The target is a RelE/StbE family mRNA interferase toxin from a type II toxin-antitoxin system of Roseateles.

Target sequence: MAIRWTRGALRNLQDLLAYIAADNPGRAVTFARELKDKIECLDEFPGLGHAGRMPGTRELVLHANYRVIYRTHAGTVQVLRIQHNAMRPR

Starting nanobody, numbered sequentially along the chain: QVQLQESGGGLVQAGGSLRLSCAASGHTSGIQVVGWFRQAPGKEREFVGAIIWYDGRASYADSVKDRFTISRDNAKNTVYLEMNNLKPEDTAVYYCAATAILEGYRTRRIRTLYWGQGTQVTVSS

Predicted complex (target, then binder):
Amino acid sequence: MAIRWTRGALRNLQDLLAYIAADNPGRAVTFARELKDKIECLDEFPGLGHAGRMPGTRELVLHANYRVIYRTHAGTVQVLRIQHNAMRPR
Amino acid sequence: QVQLQESGGGLVQAGGSLRLSCAASGHTSGIQVVGWFRQAPGKEREFVGAIIWYDGRASYADSVKDRFTISRDNAKNTVYLEMNNLKPEDTAVYYCAATAILEGYRTRRIRTLYWGQGTQVTVSS
């Protein structure tokens, strides 16, 4: 399946990485790569996550405090949000 | 390169159990996910379940949830599919698949999907 990032998910990623980069720019770069690598596995394994809180969504734990919310729509994986427990999605 | 070899297939009576193995070799440090798919004659290949390499979490298709278990043996680079309470509709060729990220030319990271050869599971009444 193809993966499509919504504008909201891209903003979530940018905000998350800006938060980390304020204190540790090097960690922000390596962490962004780790998150993208894990999310991109959904192209071949869209069933990898678990049922999400919202009907029709799934969630995949990316790191102890981070998860991605996504859904399968029209033969694509749509990445809807990336959440940290201490941050709210916009 | 990553190579995957399935084993453990065979003939089993309904209600029985079987354990499949998927042994990974080659550049296994780049593996991200290992999963199982199956294909019955005349049907499309379907997802059975997968295990996340870095944290050991497994997910399952609804049709096999509570009957099948996926586990990993880190020392042997092997993933297992334990199938319990088998039904005739579980009859299929079972394939192991893995996504891996390996460094390529000029340190470019390349994500590739690898497949095993498949192993036959036949469940009889």
């Amino acid at each position: 399946m193809a993966i499509r990032w919504t504008r909201g998910a891209l903003r979530n990623l940018q905000d998350l990485l800006a938060y980390i980069a304020a204190d540790n720019p090097g960690r922000a770069v390596t962490f962004a790569r780790e998150l993208k690598d894990k999310i991109e596995c959904l192209d071949e394994f869209p069933g990898l996550g678990h049922a999400g809180r919202m009907p029709g969504t799934r969630e995949l734990v990316l790191h102890a405090n981070y998860r991605v919310i996504y859904r399968t729509h029209a033969g694509t994986v749509q990445v809807l949000r990336i959440q940290h427990n201490a941050m709210r999605p916009r | 390169q990553v190579q995957l070899q399935e084993s453990g297939g065979g003939l089993v009576q309904a209600g029985g159990s079987l354990r499949l193995s998927c042994a990974a070799s080659g550049h296994t440090s780049g593996i991200q996910v290992v999963g199982w798919f199956r294909q019955a004659p005349g049907k499309e290949r379907e997802f059975v379940g997968a295990i996340i390499w870095y944290d050991g979490r497994a997910s399952y298709a609804d049709s096999v949830k509570d009957r099948f278990t996926i586990s990993r043996d880190n020392a042997k680079n092997t993933v297992y599919l334990e199938m319990n309470n088998l039904k005739p509709e579980d009859t299929a060729v079972y394939y192991c698949a893995a996504t891996a990220i390996l460094e390529g030319y000029r340190t470019r990271r390349i994500r590739t999907l690898y497949w095993g050869q498949g192993t036959q599971v036949t469940v009889s009444s």

All structures and binding effects described here are computed predictions, and none has been measured.

## Variant 1: Ser59Gln + Thr99Ile

In the binder's CDR2, Ser59 hydrogen-bonds to the backbone of target Leu48 and Gly49, while Thr99 in CDR3 rests against target Glu44 and Phe45. With both replaced, the modelled interface deteriorates. Ile99 adds a contact with target Cys41, but Gln59 lies against the loop without making either hydrogen bond. The short serine may suit that backbone better.

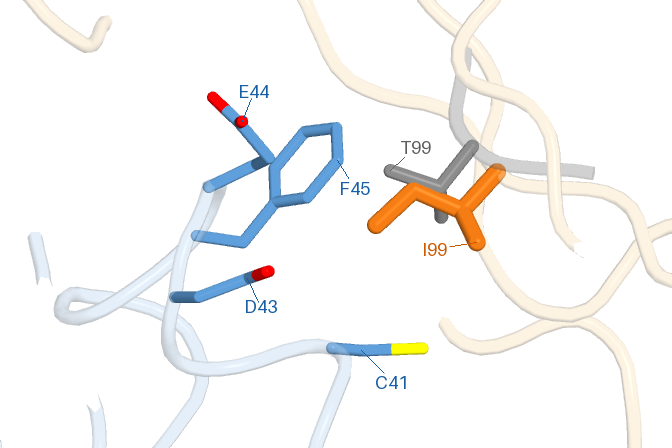
Thr99Ile beside target Cys41, Asp43, Glu44 and Phe45, with the old side chain gray, the new one orange and target residues blue. Each close-up shows one of several predicted models, with close polar atoms joined by dashes; the discussion ignores those that don't recur across predictions.

## Variant 2: Val33Ile + Ala50Gly

Val33 in CDR1 sits against a hydrophobic patch formed by target Cys41, Phe45 and Leu48, and Ala50 in CDR2 also touches Phe45. The modelled interface deteriorates. Ile33 finds no new partners, Gly50 loses Phe45, and binder Gln32 loses Cys41. Removing the alanine methyl probably leaves a gap that the larger isoleucine does not make up for.

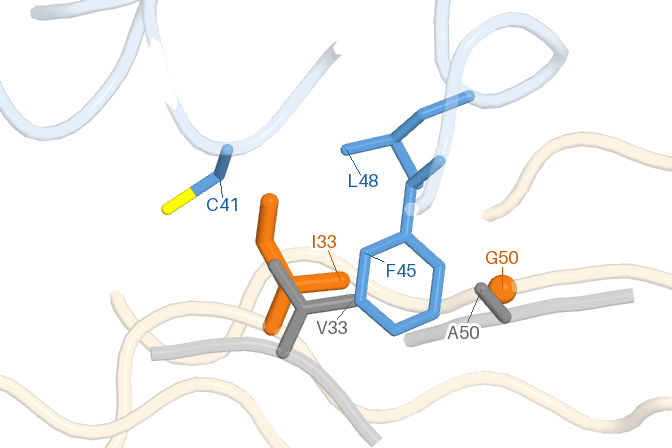
Val33Ile and Ala50Gly with target Cys41, Phe45 and Leu48.

## Variant 3: Ala97Met + Leu113Tyr

Both positions are in CDR3, where Ala97 grazes target Phe45 and Leu113 lies against target Glu44. Here too the modelled interface deteriorates. Met97 reaches Glu44 and Phe45, and Tyr113 hydrogen-bonds to target Asp43, but the binder's framework Phe47 loses target Gly47. The added bulk may keep the binder from seating fully.

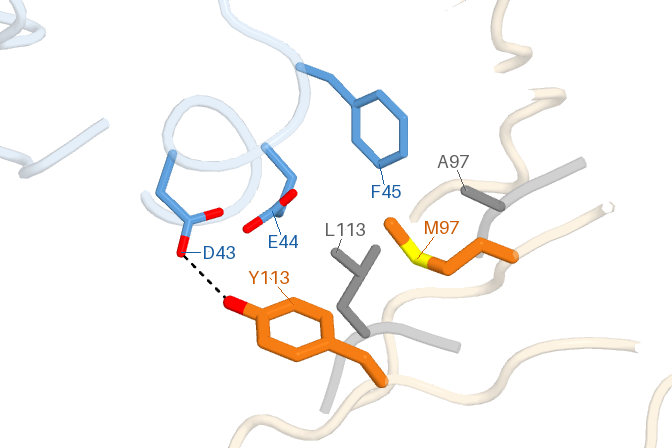
Ala97Met and Leu113Tyr with target Asp43, Glu44 and Phe45.

## Variant 4: Gly35Leu + Ile52Val

Gly35 in CDR1 is just within reach of target Phe45, and Ile52 in CDR2 leans on target Leu48. The modelled interface deteriorates sharply, and the binder can no longer be placed reliably. Crowding of Phe45 by the new leucine is plausible, although the shortening at position 52 could contribute.

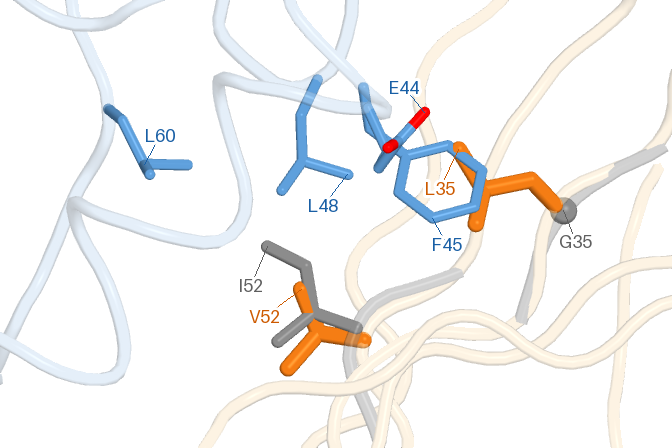
Gly35Leu and Ile52Val laid onto the earlier design's pose, with target Glu44, Phe45, Leu48 and Leu60.

## Variant 5: Ser59Gln + Arg109Glu

Ser59 holds the backbone of target Leu48 and Gly49. Arg109 in CDR3 forms a salt bridge with target Asp37, though it also lies close to the like charge of target Arg33. The pair causes a large deterioration in the modelled interface. The binder adopts another pose, with Gln59 at target Pro25 and Gly26 and Glu109 without a stable partner. Repulsion from Asp37 may add to the loss of the serine's bonds.

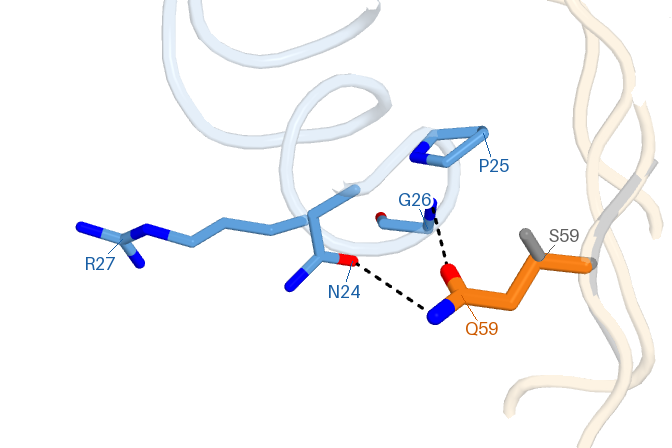
Ser59Gln, with the old binder laid onto the new pose, near target Asn24, Pro25, Gly26 and Arg27.

## Variant 6: Tyr54Ile + Leu113Ala

Tyr54 in CDR2 lies against target Lys38, and Leu113 against target Glu44. Once both are shortened, the modelled interface deteriorates severely. No dependable pose emerges, so the new contacts are unknown, but these smaller side chains presumably give up surface at two separate parts of the site.

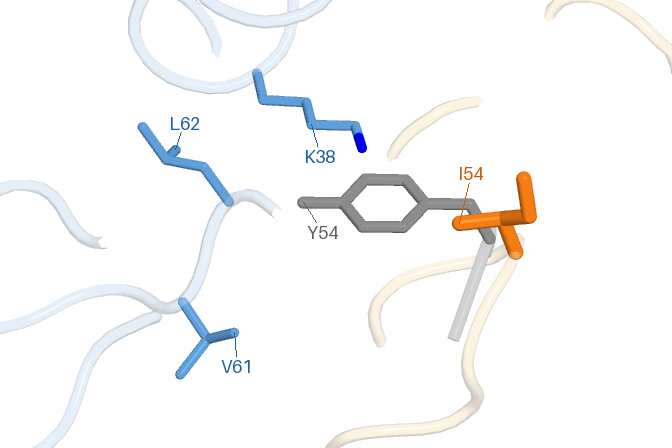
Tyr54Ile laid onto the earlier design's pose, with target Lys38, Val61 and Leu62.

## Variant 7: Gly35Leu + Thr99Arg + Arg111Thr

Gly35 and Thr99 are both near target Phe45, with Thr99 also touching Glu44. Arg111 in CDR3 lies along target Glu40 and forms a salt bridge with Asp43. Again the modelled interface deteriorates greatly, leaving the pose uncertain. Threonine cannot replace that salt bridge, and two large side chains may not fit beside Phe45.

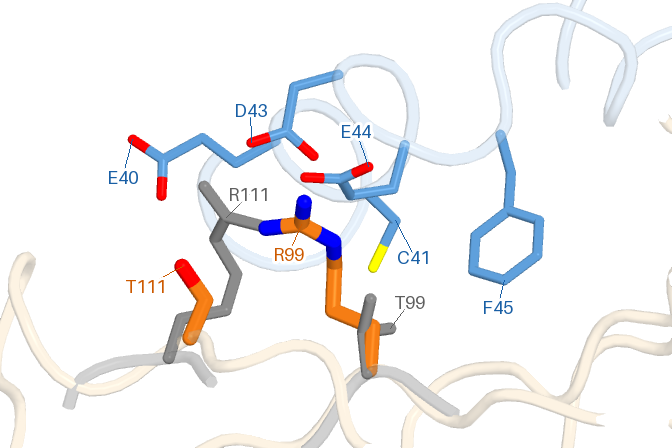
Thr99Arg and Arg111Thr laid onto the earlier design's pose, with target Glu40, Cys41, Asp43, Glu44 and Phe45.

## Variant 8: Gly35Ser + Tyr54Gly + Arg109Asp

The original residues skim target Phe45, cover Lys38 and pair with Asp37, respectively. The modelled interface deteriorates steeply, with no trustworthy placement of the binder. Losing the aromatic ring and putting an acid opposite Asp37 could each be costly, so this variant says little about serine at position 35.

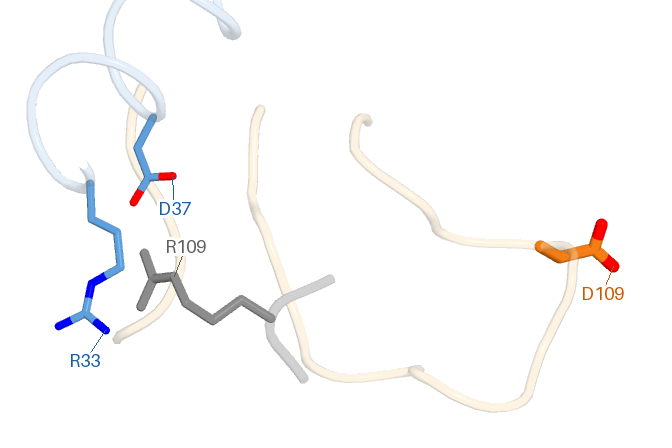
Arg109Asp laid onto the earlier design's pose, with target Arg33 and Asp37.

## Variant 9: Gln32Leu + Tyr54Trp + Leu113Asn

Gln32 in CDR1 touches target Cys41, Tyr54 touches Lys38, and Leu113 touches Glu44. The modelled interface improves, making this the best design so far, and all three changes are kept.

Trp54 retains Lys38, extends over target Leu60 and Leu62, and hydrogen-bonds to the backbone of Val61. Leu32 adds target Asp37. Asn113 hydrogen-bonds to Glu44, which the binder's framework Trp115 now touches too. A broad ring seems well matched to the hydrophobic strand, and an amide to the acid, though the credit cannot be divided.

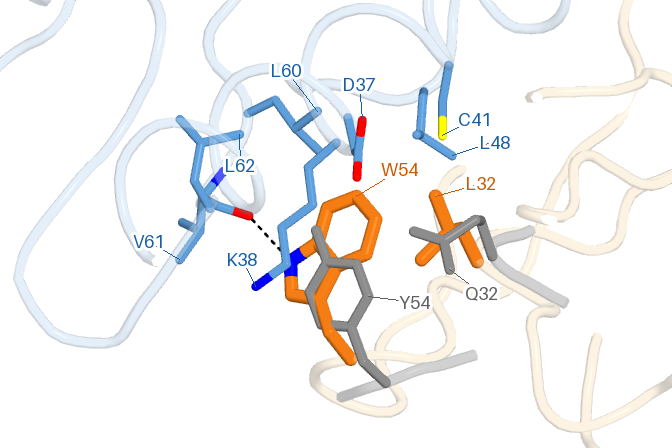
Tyr54Trp and Gln32Leu with target Asp37, Lys38, Cys41, Leu48, Leu60, Val61 and Leu62.

## Variant 10: Leu32Pro + Ile52Asn

In the new best design, Leu32 spans target Asp37 and Cys41, and Ile52 still rests on Leu48. These changes make the modelled interface deteriorate. Pro32 keeps only Cys41, Asn52 hardly reaches Leu48, and binder Arg111 loses a hydrogen bond to the backbone of target Glu40. Thinner coverage of the hydrophobic patch is a likely cause, even though binder Trp54 picks up Leu48.

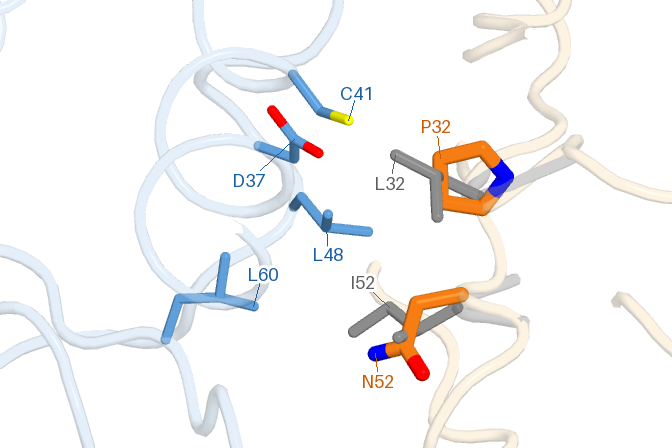
Leu32Pro and Ile52Asn with target Asp37, Cys41, Leu48 and Leu60.

## Variant 11: Val34Thr + Thr99Ser

Val34 in CDR1 has no consistent contact with the target, while Thr99 now sits against target Cys41. The modelled interface improves, and both changes join the best design so far. Thr34 and Ser99 show the same contacts as before, but binder Arg111 gains Cys41 and Asn113 gains a hydrogen bond to target Asp43. Dropping a methyl at position 99 may let CDR3 settle closer, although an indirect effect of Thr34 is also possible.

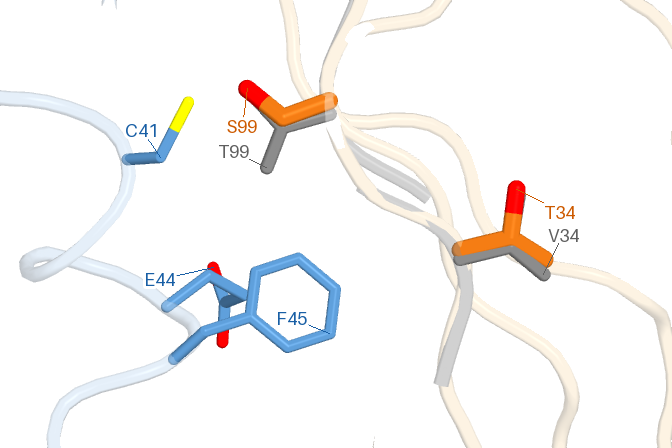
Thr99Ser and Val34Thr with target Cys41, Glu44 and Phe45.

## Variant 12: Gly35Lys + Ser99Thr

Gly35 lies at the edge of target Phe45, and Ser99 touches Cys41. The result is a large deterioration of the modelled interface. Lys35 makes a salt bridge with target Glu44 and contacts Phe45, but binder Val33 and Ala50 both lose Phe45, Ser59 loses its bond to Leu48, and Thr99 leaves Cys41. Since earlier designs tolerated Thr99, the likelier cause is the lysine wedging the surfaces apart.

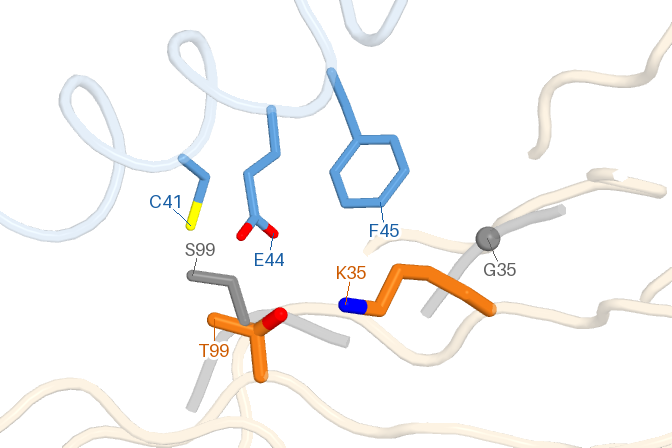
Gly35Lys and Ser99Thr with target Cys41, Glu44 and Phe45.

## Variant 13: Leu32Arg + Trp54Tyr + Arg109Tyr

Leu32 covers target Asp37 and Cys41, Trp54 bridges Lys38 and the Leu60–Leu62 strand, and Arg109 pairs with Asp37. The modelled interface deteriorates markedly. Arg32 scarcely meets Cys41, Tyr54 keeps the backbone bond to Val61 but loses Leu60, and Tyr109 touches Arg33 with no salt bridge. The contacts recently gained by binder Arg111 and Asn113 also go, so several losses probably add up.

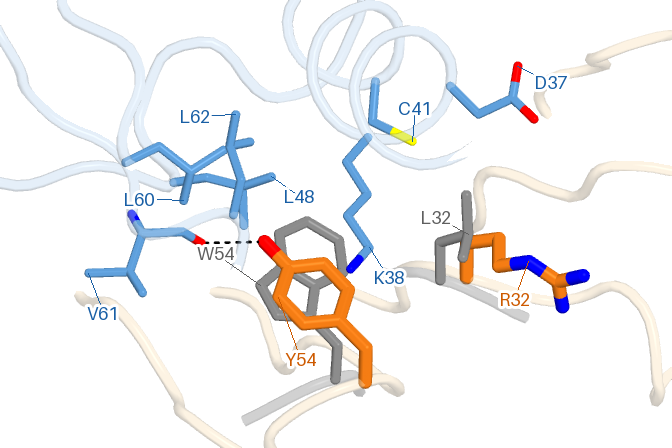
Trp54Tyr and Leu32Arg with target Asp37, Lys38, Cys41, Leu48, Leu60, Val61 and Leu62.

## Variant 14: Arg57Met + Ser99Phe

Arg57 in CDR2 brushes target Val61, and Ser99 sits on Cys41. With these replaced, the modelled interface deteriorates. Met57 has no lasting contact. Phe99 reaches target Glu40, Cys41 and Phe45, but binder Leu32 loses both its partners and Arg111 loses its backbone bond to Glu40. The ring appears to win its contacts by displacing its neighbours.

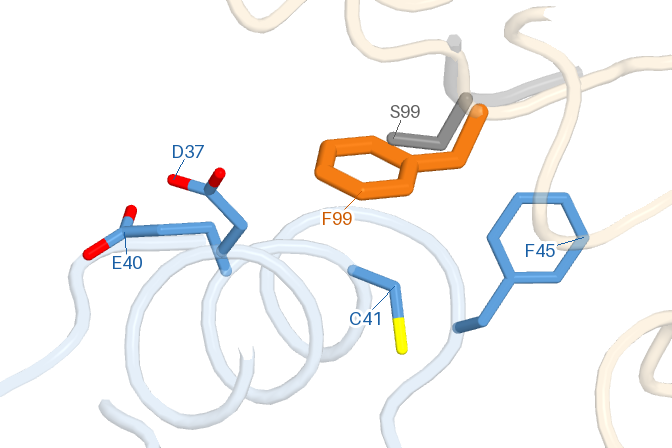
Ser99Phe with target Asp37, Glu40, Cys41 and Phe45.

## Variant 15: Ser99Asn + Arg109Tyr

Ser99 contacts target Cys41, and Arg109 lies between target Arg33 and its salt-bridge partner Asp37. The modelled interface deteriorates. Asn99 keeps Cys41, and Tyr109 hydrogen-bonds to Asp37, while binder Arg111 trades Cys41 for a salt bridge with target Glu40. These exchanges do not clearly explain the result, though a neutral hydrogen bond may be a poor substitute for the charge pair.

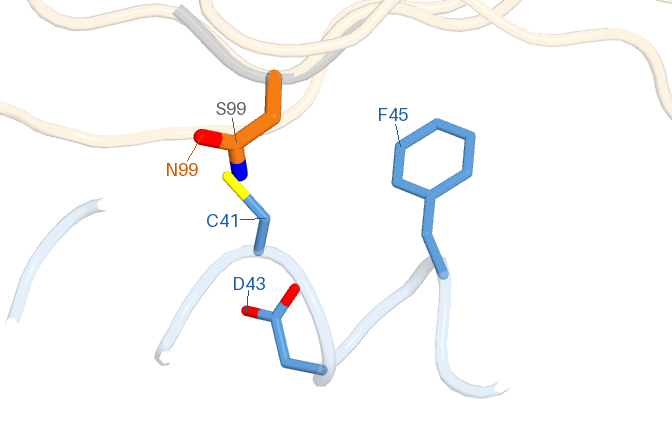
Ser99Asn with target Cys41, Asp43 and Phe45.

## Variant 16: Ile52Thr + Leu102Val

Ile52 rests on target Leu48, whereas Leu102 in CDR3 makes no regular contact with the target. This time the modelled interface improves, and the variant becomes the best design so far. Thr52 keeps Leu48, and Val102 stays clear of the target. Binder Arg57 closes on target Val61, and Ser59 switches its backbone bond from Leu48 to Gly49. CDR2 may sit more comfortably with threonine, but these small shifts do not establish the cause.

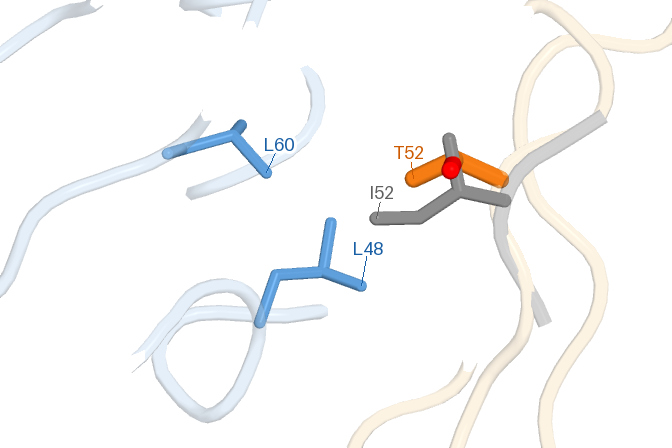
Ile52Thr with target Leu48 and Leu60.

## Variant 17: Leu32Phe + Asp55Arg + Ser99Phe

Leu32 and Ser99 share target Cys41, with Leu32 also on Asp37 and Ser99 now on Phe45. Asp55 in CDR2 only skirts target Val61. The modelled interface deteriorates heavily, and no credible pose remains. Two phenylalanines probably compete for the space at Cys41, while the effect of the charge reversal is unknown.

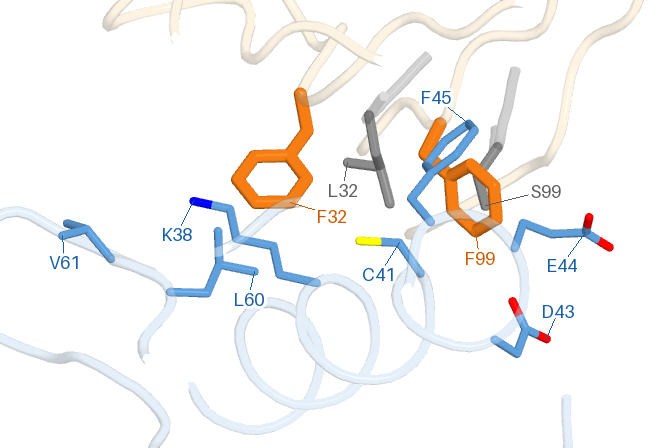
Ser99Phe and Leu32Phe laid onto the earlier design's pose, with target Lys38, Cys41, Asp43, Glu44, Phe45, Leu60 and Val61.

## Variant 18: Val33Ser + Asp55Gly

Val33 covers target Cys41, Phe45 and Leu48, and Asp55 lightly touches Val61. On changing both, the modelled interface deteriorates. Ser33 and binder Arg111 lose Cys41, Asn113 loses its bond to target Asp43, and Gly55 has no stable contact. Binder Trp54 and Ser59 gain bonds to the target backbone, but these apparently do not offset a small polar residue on the hydrophobic patch.

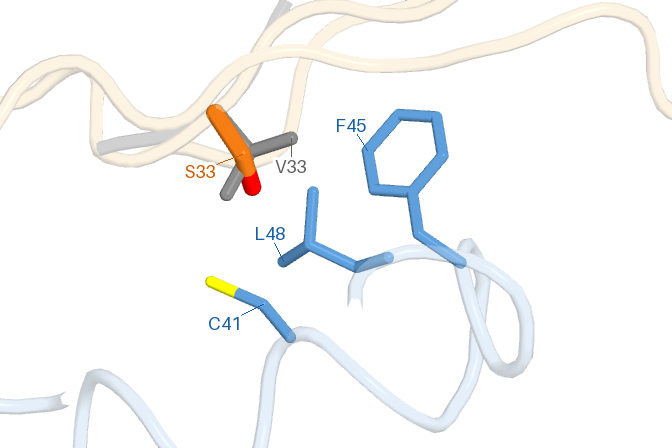
Val33Ser with target Cys41, Phe45 and Leu48.

## What the target wants

The best design overall is variant 16, carrying Gln32Leu + Val34Thr + Ile52Thr + Tyr54Trp + Thr99Ser + Leu102Val + Leu113Asn. Its interface is confidently modelled and is predicted to be far better than the starting one.

Final sequence: QVQLQESGGGLVQAGGSLRLSCAASGHTSGILVTGWFRQAPGKEREFVGAITWWDGRASYADSVKDRFTISRDNAKNTVYLEMNNLKPEDTAVYYCAASAIVEGYRTRRIRTNYWGQGTQVTVSS

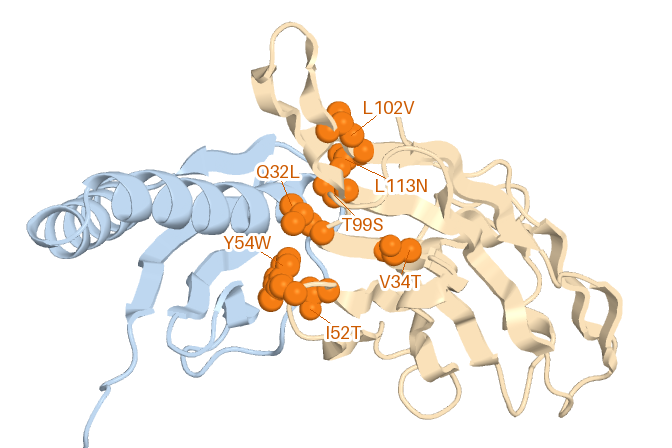
The whole final complex, with the target pale blue, the binder pale orange and side chains that differ from the start as orange spheres.

Because changes always came in groups, the preference at any one position is an inference. Around target Cys41, Phe45 and Leu48, the predictions favor a close fit of modest side chains: binder Leu32, Val33, Ala50 and Thr52, backed by framework Phe37 and Phe47, with Gly35, Ala97 and Ser99 kept small. They favor a large aromatic at binder position 54, where tryptophan covers target Lys38, Leu60 and Leu62, and a short hydroxyl at 59 to bind the backbone of the Leu48–Gly49 loop.

Along the target's acidic Glu40, Asp43 and Glu44, the predictions favor a positive charge at binder 111 and a polar amide at 113. Arginine also remains preferred at binder 109, although its salt bridge to target Asp37 is absent from the final model.

The changes to avoid are added bulk at binder 35, 97 or 99, an acid at 109, a smaller side chain at 54, and loss of hydrophobic cover at 32 or 33. In these models, a new contact or even a new salt bridge seldom pays when it costs the fit around target Cys41 and Phe45.